# Design review: a minibinder against a putative Saccharibacteria zinc protease

The target was the putative ATP-dependent zinc protease domain-containing protein from unclassified Candidatus Saccharibacteria.

Target sequence: MDTVQTKKVIGSAEHIKFPELQDTKVHARVDSGARTSAIWGNASVNEAGHLEVVFFDDPTLRHTFTAYGRLAVATSTGHIDKRFTVRLLAVVKGKKIRATFTIANRASQVYPVLIGRNILRGKFVVDVKQGKKLKTLERQRIAQLQSTLHEEGGV

Starting binder sequence: QLPYTIEELLEKLEKNIDLLGLSEEIQDQIERFADKKDAGELTPEQEKVFEIYKEFQEKVMEKLDAQ

Computed backbone of the complex, before any changes:
């Protein structure tokens, strides 16, 4: 018998899986203050006018999108950032959700994905005491990997 | 249900009023059409409107570049 509850509880950090990106599973920060979700990637438009994205600075996760968009996002510094967007199928807490993600350079962030209100609204209740937070050593290891994949300051 | 007609969006774009907010409102329409397209529910007329909203977002991006 089905329960009456249709919304799942989500913590402040969770695992998120992307079936269209070779089932890649990463950590995501849940941020109810963000309207639109973000995914770490480097995007450019090729000569055919299609969007090429390398996700998570992983060259095996290079994907081409014939359908994509753009969105203006306010940065924390008050500037307006223009970002490419794509729609991706995501799996969070066992729930399959197709949603728009802005493509953002998150190489300096511990969480490669930000889950915003476009995923949360109507689907989840946030409980900040729950979730799949990174352990201290995992956080350090991920930050080191992200940093070593970018030649900052030295080139 | 729809917060702005196409004509209202054009007026806001022409006046450069709140381009960030306009970008978000246009994106809401783009998302709604994209959901319908994924469900196979767009008519040919709705597909044309969908393309128009995507073009408006590009115009907002151009306006932001000019500021």
């Amino acid at each position: 018998m089905d329960t009456v509850q249709t919304k799942k509880v989500i913590g402040s950090a969770e695992h998120i899986k992307f079936p269209e990106l070779q089932d890649t599973k990463v950590h995501a920060r849940v941020d109810s203050g963000a309207r639109t979700s973000a995914i770490w990637g480097n995007a450019s438009v090729n000569e055919a006018g299609h969007l090429e994205v390398v996700f998570f600075d992983d060259p095996t996760l290079r994907h081409t999108f014939t359908a994509y968009g753009r969105l203006a996002v306010a940065t924390s510094t008050g500037h307006i950032d223009k970002r490419f967007t794509v729609r991706l199928l995501a799996v969070v807490k066992g729930k399959k959700i197709r949603a728009t993600f802005t493509i953002a350079n998150r190489a300096s962030q511990v969480y490669p994905v930000l889950i915003g209100r476009n995923i949360l609204r109507g689907k989840f209740v946030v409980d900040v005491k729950q979730g799949k937070k990174l352990k201290t050593l995992e956080r350090q290891r991920i930050a080191q990997l992200q940093s070593t994949l970018h030649e900052e300051g030295g080139v | 249900q729809l917060p702005y007609t196409i004509e209202e969006l054009l007026e806001k774009l022409e006046k450069n009023i709140d381009l960030l907010g306009l970008s978000e409102e246009i994106q809401d329409q783009i998302e709604r059409f994209a959901d319908k397209k994924d469900a196979g529910e767009l008519t040919p007329e709705q597909e044309k409107v969908f393309e128009i909203y995507k073009e408006f977002q590009e115009k907002v991006m151009e306006k932001l570049d000019a500021q």

All structures and outcomes here were predicted computationally, and none was tested in the laboratory.

## 1. L20Q

In the starting design, L20 on binder helix 2 lay against target strand residues A72, V73 and A74. Swapping it for glutamine greatly increased predicted affinity, and this variant became the reference.

Q20 kept those neighbours, reached target I80 and hydrogen-bonded to the backbone of target A72, which binder S23 now also touched. An exposed strand can offer backbone polar groups that leucine cannot pair with, so the new amide probably explained the gain.

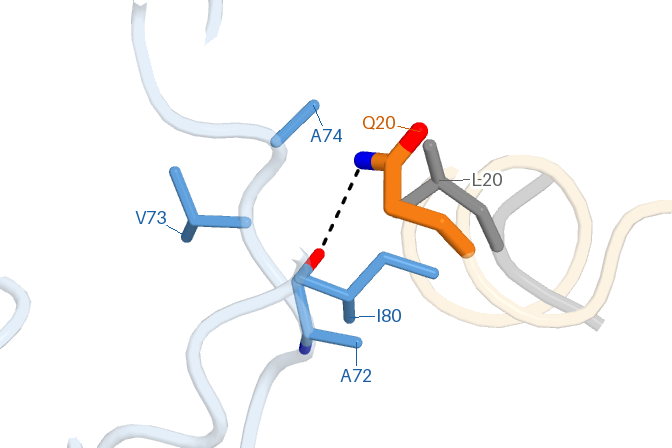
L20Q beside target A72, V73, A74 and I80, with the old side chain in gray, the new one in orange and target residues in blue. Only one of the repeated predictions is pictured each time, with dashes for its possible hydrogen bonds; the text follows the consensus of the predictions, so the two can differ.

## 2. Q20D+E25I+D38E+D65E

Binder Q20 bonded to the target strand, E25 grazed target R35, and D38 and D65 formed salt bridges with target R87 and K82, respectively. The variant ranked far worse than the reference.

It could not be placed reliably on the target. Aspartate is shorter than glutamine and lacks its hydrogen-bond donor, making Q20D a plausible cause, though the swaps were not separated.

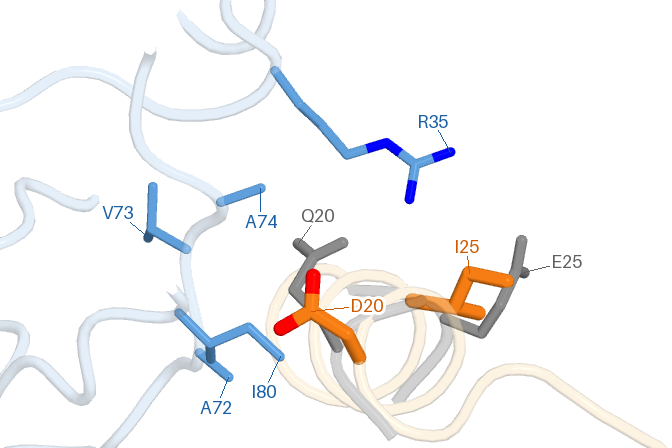
Q20D and E25I overlaid on the reference pose, near target R35, A72, V73, A74 and I80.

## 3. Q20A

This swap removed the binder amide that bonded to the backbone of target A72, leaving only a methyl side chain. Predicted affinity decreased.

A20 still touched target A74 and I80 but lost the hydrogen bond and the contacts with A72 and V73. Alanine suits a helix well, but that apparently did not make up for the lost grip on the strand.

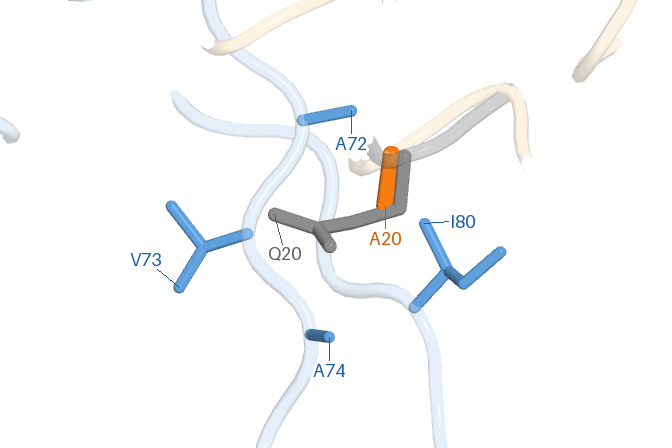
Q20A beside target A72, V73, A74 and I80.

## 4. D28E

D28, on binder helix 2, formed a salt bridge with target R35. Lengthening it by a methylene left the ranking about the same, and the reference kept D28.

E28 made only marginal contact with the arginine. This suggested that the salt bridge contributed little in this design, or that a nearby negative charge served about as well.

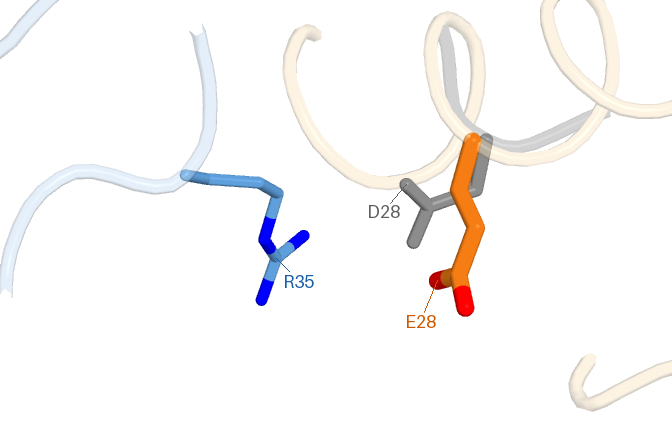
D28E next to target R35.

## 5. D65E

On binder helix 3, D65 paired with target K82. The glutamate variant performed much like the reference in silico and was not carried forward.

E65 only brushed the lysine, while binder Q57 gained contact with target R70. The site seemed to tolerate a longer acid, so D65E alone was unlikely to explain variant 2.

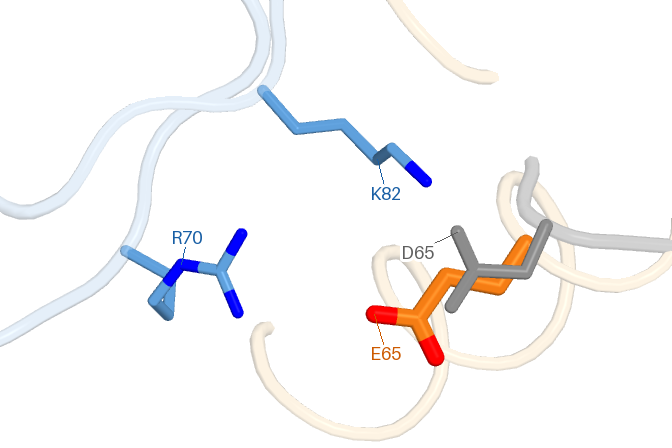
D65E with target R70 and K82.

## 6. G21E+E25D+D35N+E47Q

Binder G21 and E47 had no lasting target contact, E25 skimmed target R35, and binder D35 formed a salt bridge with target R87. The variant outperformed the reference in silico and replaced it, carrying all four swaps forward.

D25 formed a salt bridge with target R35, which E21 touched lightly. Binder N35 hydrogen-bonded to target R87, and Q47 stayed out of the interface. The unchanged binder E31 gained hydrogen bonds to target N118 and the T100 backbone, while binder L64 loosened from target I80 and K82. Better charge pairing and a better-seated E31 may both have helped, but no single swap could be credited.

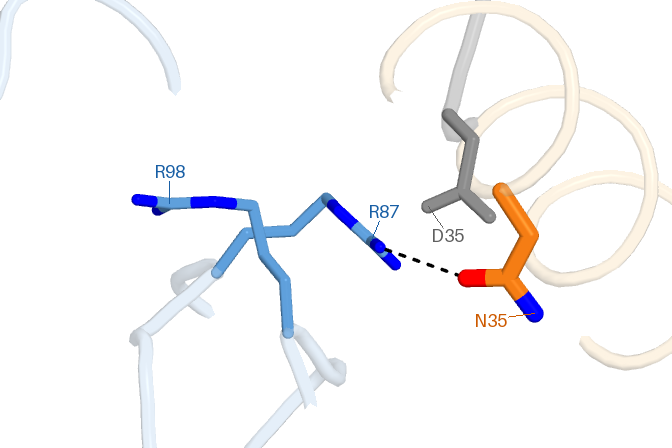
D35N beside target R87 and R98.

## 7. D18N+Q20V+E24Q+I30L

Binder Q20 bonded to the backbone of target A72, and E24 rested against target R35 and L71. The binder's loop residue D18 and helix 2 residue I30 had no steady partners on the target. Together, the swaps lowered predicted affinity.

V20 touched target A72, V73 and I80 without a hydrogen bond, although Q24 made its own to the A72 backbone. N18 and L30 remained unengaged. Binder L64 regained target I80 and K82, but E31 lost its bonds to target N118 and the T100 backbone. The losses at binder positions 20 and 31 may have outweighed the gains.

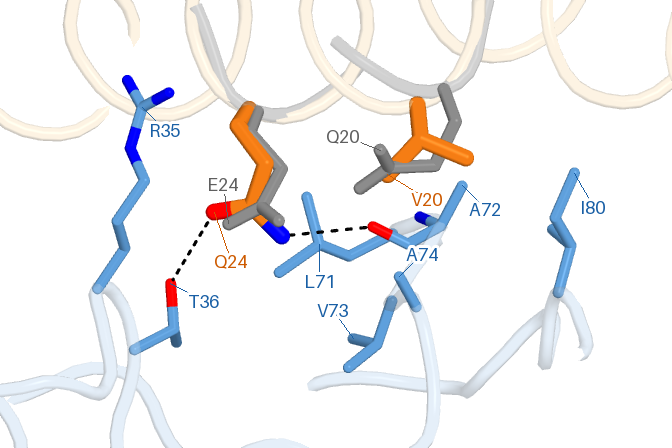
Q20V and E24Q among target R35, T36, L71 to A74 and I80.

## 8. E31T

E31, on binder helix 2, formed a salt bridge with target R87 and hydrogen bonds with T100 and N118. With threonine there, the design ranked far worse.

T31 scarcely reached target R87 and T100, and binder D65 lost a salt bridge with target R70. New contacts elsewhere, including a hydrogen bond from binder E24 to target T36, did not compensate. Short and neutral, threonine probably lacked both the reach and the charge for this polar site.

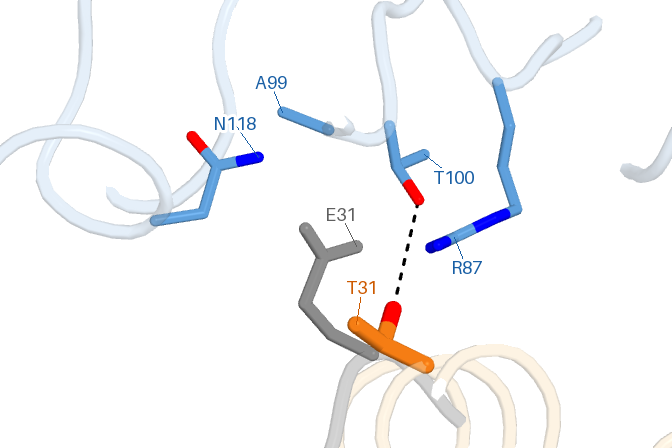
E31T with target R87, A99, T100 and N118.

## 9. Q20R+Q27F+D38H+D65W

Binder Q20 and Q27 lay along the target strand, the latter against L71. Binder D38 paired with target R87, and D65 with target R70 and K82. Predicted affinity fell sharply.

No dependable binding arrangement emerged. Removing acids that faced basic residues while adding bulky side chains could have spoiled both charge and shape matching, but the contribution of each swap was unresolved.

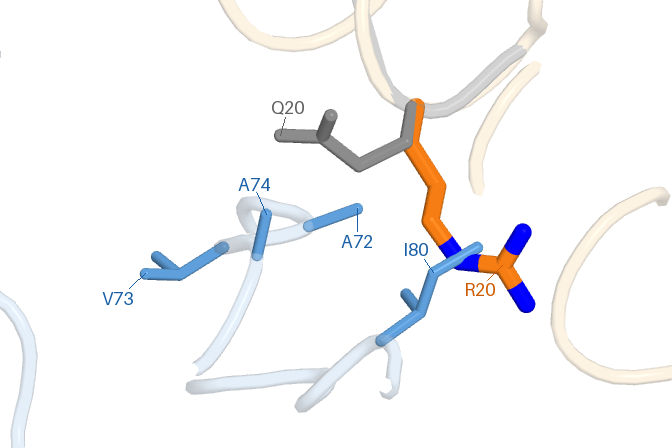
Q20R superimposed on the reference pose, beside target A72, V73, A74 and I80.

## 10. I6E+Q20F+D25E+D65E

I6, on binder helix 1, made no steady target contact. Binder Q20 bonded to target A72, D25 paired with target R35, and D65 with target R70 and K82. This variant underperformed by a wide margin in silico.

F20 covered the same patch without the hydrogen bond, and binder S23 lost its own backbone bond and contact with target A72. E25 let go of target R35, and E65 bridged only to target R70. These polar losses may have added up, and a new charge at binder position 6 might also have disturbed the fold.

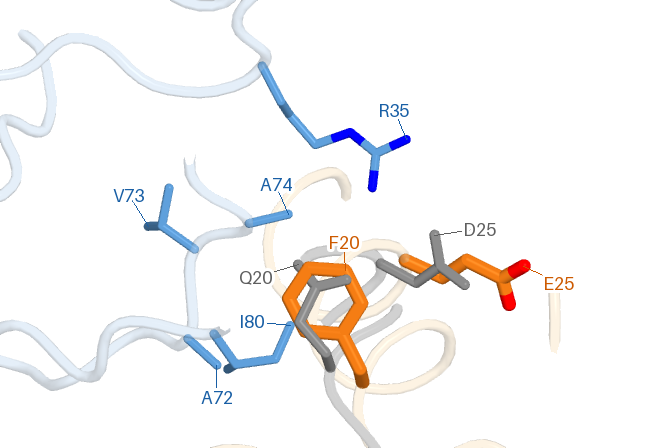
Q20F and D25E near target R35, A72, V73, A74 and I80.

## 11. E31H

Histidine replaced the binder glutamate that linked target R87, T100 and N118. The result ranked far below the reference.

The modelled complex was too uncertain to assign contacts. A rigid, mostly neutral ring is a poor substitute for a flexible carboxylate beside arginine. Together with E31T, this suggested that polarity alone was not enough here.

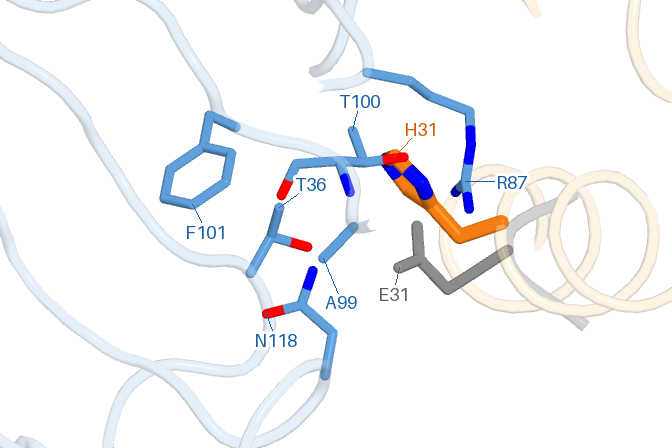
E31H laid onto the reference pose, among target T36, R87, A99, T100, F101 and N118.

## 12. Q29M+R32A+N35D+D38E

On binder helix 2, Q29 and R32 had no regular target contact, N35 hydrogen-bonded to target R87, and D38 paired with that arginine while touching target R98. The variant underperformed in silico.

D35 formed a salt bridge with target R87, E38 bridged to both R87 and R98, and M29 and A32 stayed clear. Binder helix 3 also gained contacts, but E31 lost its bonds to target N118 and the T100 backbone. The extra salt bridges may have come at the expense of E31's seating, although effects of the other swaps could not be excluded.

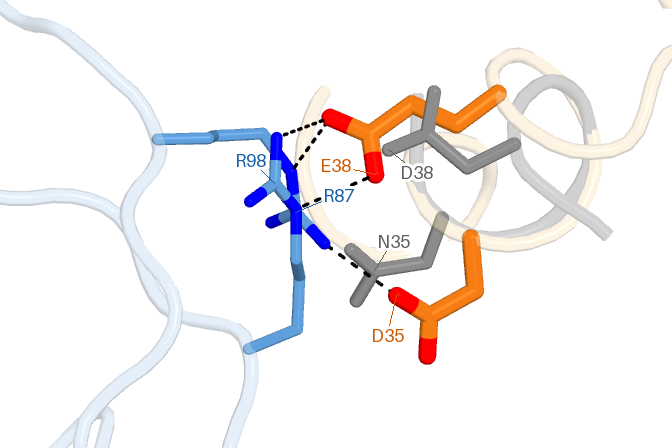
D38E and N35D beside target R87 and R98, with the reference binder laid onto the new pose.

## 13. Q20G

Glycine removed the entire binder side chain that lay across target A72, V73, A74 and I80. A large decrease in predicted affinity followed.

G20 held no steady contact, and the binder shifted. Its S23 left target A72, D25 traded target R35 for R121, and E24 engaged target R117 and R121. Losing the side chain probably released the binder from the strand, and glycine may also have weakened helix 2.

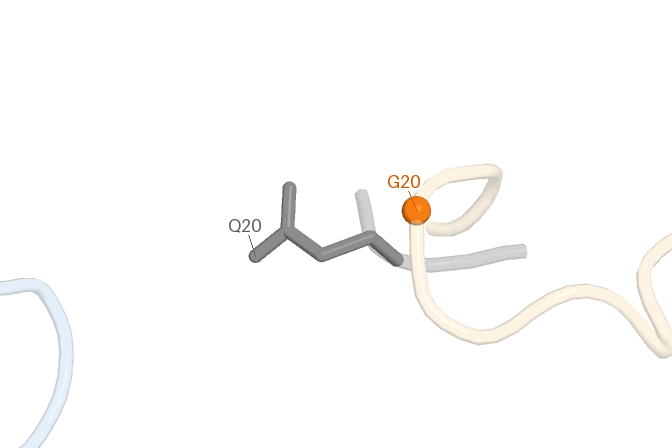
Q20G with the reference binder laid onto the new pose, where no target residue was near enough to draw.

## 14. Q27R+E31A+M61Y+D65Y

Binder Q27 touched target L71, and E31 held target R87, T100 and N118. On helix 3, M61 nestled against target R70, L71, A72 and K82, while D65 paired with R70 and K82. The combination ranked much worse.

Its position on the target was unresolved. Earlier swaps at binder position 31 made E31A a likely contributor, but the added positive charge and bulky tyrosines could also have hurt.

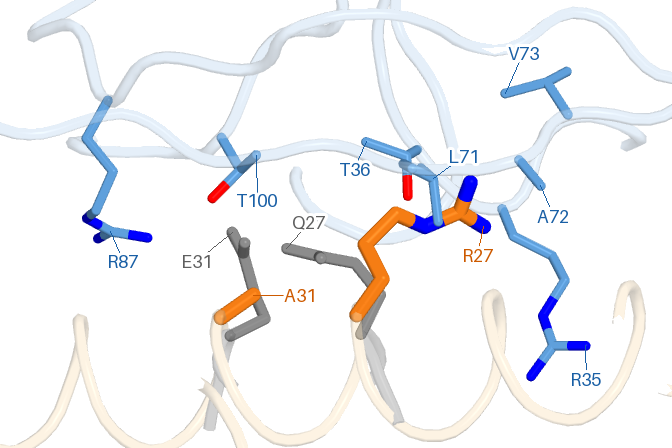
E31A and Q27R overlaid on the reference pose, with target R35, T36, L71 to V73, R87 and T100.

## 15. E24D+A34V+L64K+D65S

Binder E24 leaned on target R35 and L71, and A34 on target R87. Binder L64 lightly touched target A72, I80 and K82, and D65 paired with target R70 and K82. Predicted affinity dropped steeply.

The prediction gave no trustworthy placement. L64K and D65S made helix 3 more positive near basic target residues, and the helix 2 swaps may have upset the fit, but this variant could not distinguish those effects.

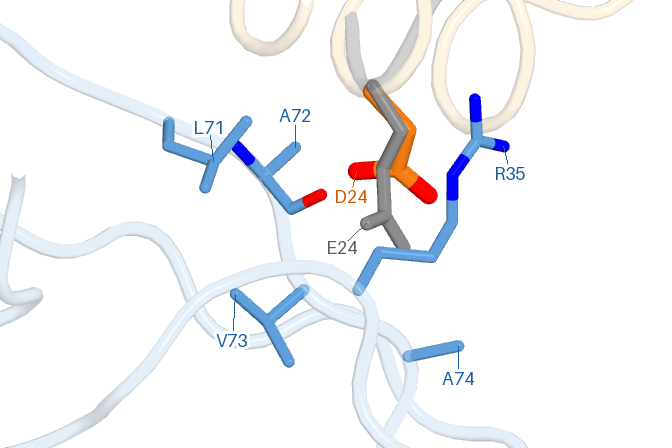
E24D from the combined variant, laid onto the reference pose near target R35 and L71 to A74.

## 16. E24D

Here binder E24, which contacted target R35 and L71, was shortened with no other change. The variant ranked far worse than the reference.

It too lacked a reliable bound arrangement, so E24D could by itself have accounted for variant 15. With the charge unchanged, the likely cause was shorter reach, less aliphatic surface against target L71, or aspartate's weaker preference for helices.

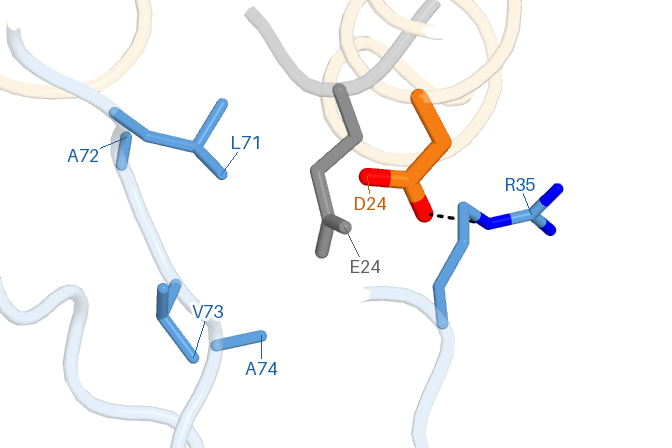
E24D beside target R35, L71, A72, V73 and A74.

## 17. Q20R

Arginine alone replaced binder Q20, the hydrogen-bond partner of the target A72 backbone. Predicted affinity went down.

R20 still lay against target A72, V73, A74 and I80, but the hydrogen bond was gone. Its long chain apparently covered the patch without positioning a donor as glutamine had. The decline was milder than in variant 9, implying that the other swaps there added to the damage.

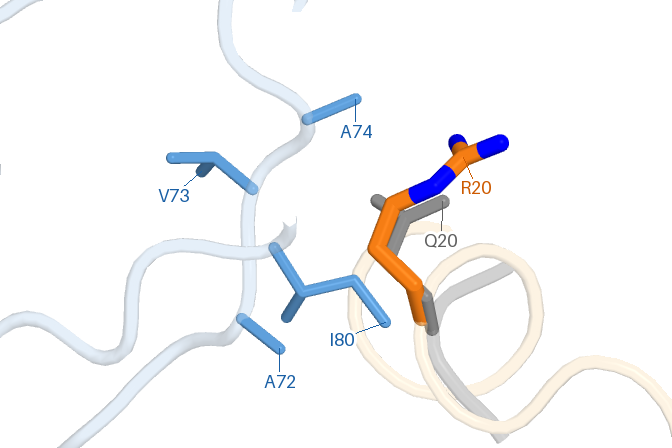
Q20R against target A72, V73, A74 and I80.

## The best design and what the predictions favor

Variant 6 was the best design overall. It carried L20Q+G21E+E25D+D35N+E47Q, ranked far better than the start and had a confidently predicted interface.

Final binder sequence: QLPYTIEELLEKLEKNIDLQELSEDIQDQIERFANKKDAGELTPEQQKVFEIYKEFQEKVMEKLDAQ

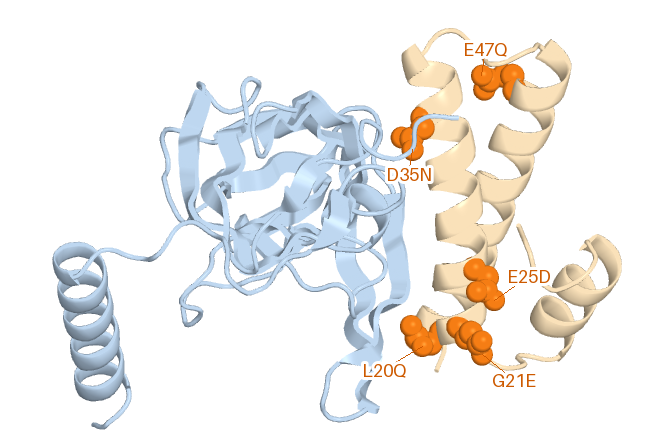
The final complex, with the target in pale blue, the binder in pale orange and side chains that differ from the start as orange spheres.

The predictions favored a binder whose helix 2 hydrogen-bonded to the target strand at A72 and presented acids to nearby arginines. Single swaps gave the clearest evidence at three binder positions. Position 20 did best with glutamine, which combined surface contact with a backbone hydrogen bond. Position 24 strongly preferred glutamate to aspartate against target R35 and L71. Position 31 favored glutamate, linking target R87, T100 and N118.

Evidence for the supporting positions was less direct. Binder S23, Q27 and M61 lined the target strand, D25 and D28 paired with target R35, and A34, N35 and D38 surrounded target R87. Binder D65 met target R70 and K82. In the earlier reference, either acid served at binder positions 28 and 65.

The predictions argued against replacing binder Q20 with small, hydrophobic or charged residues, shortening E24, or removing the E31 carboxylate. Combinations that stripped interface acids while adding bulk or positive charge also ranked poorly. Preserving the fit of Q20, E24 and E31 appeared to matter more than adding salt bridges.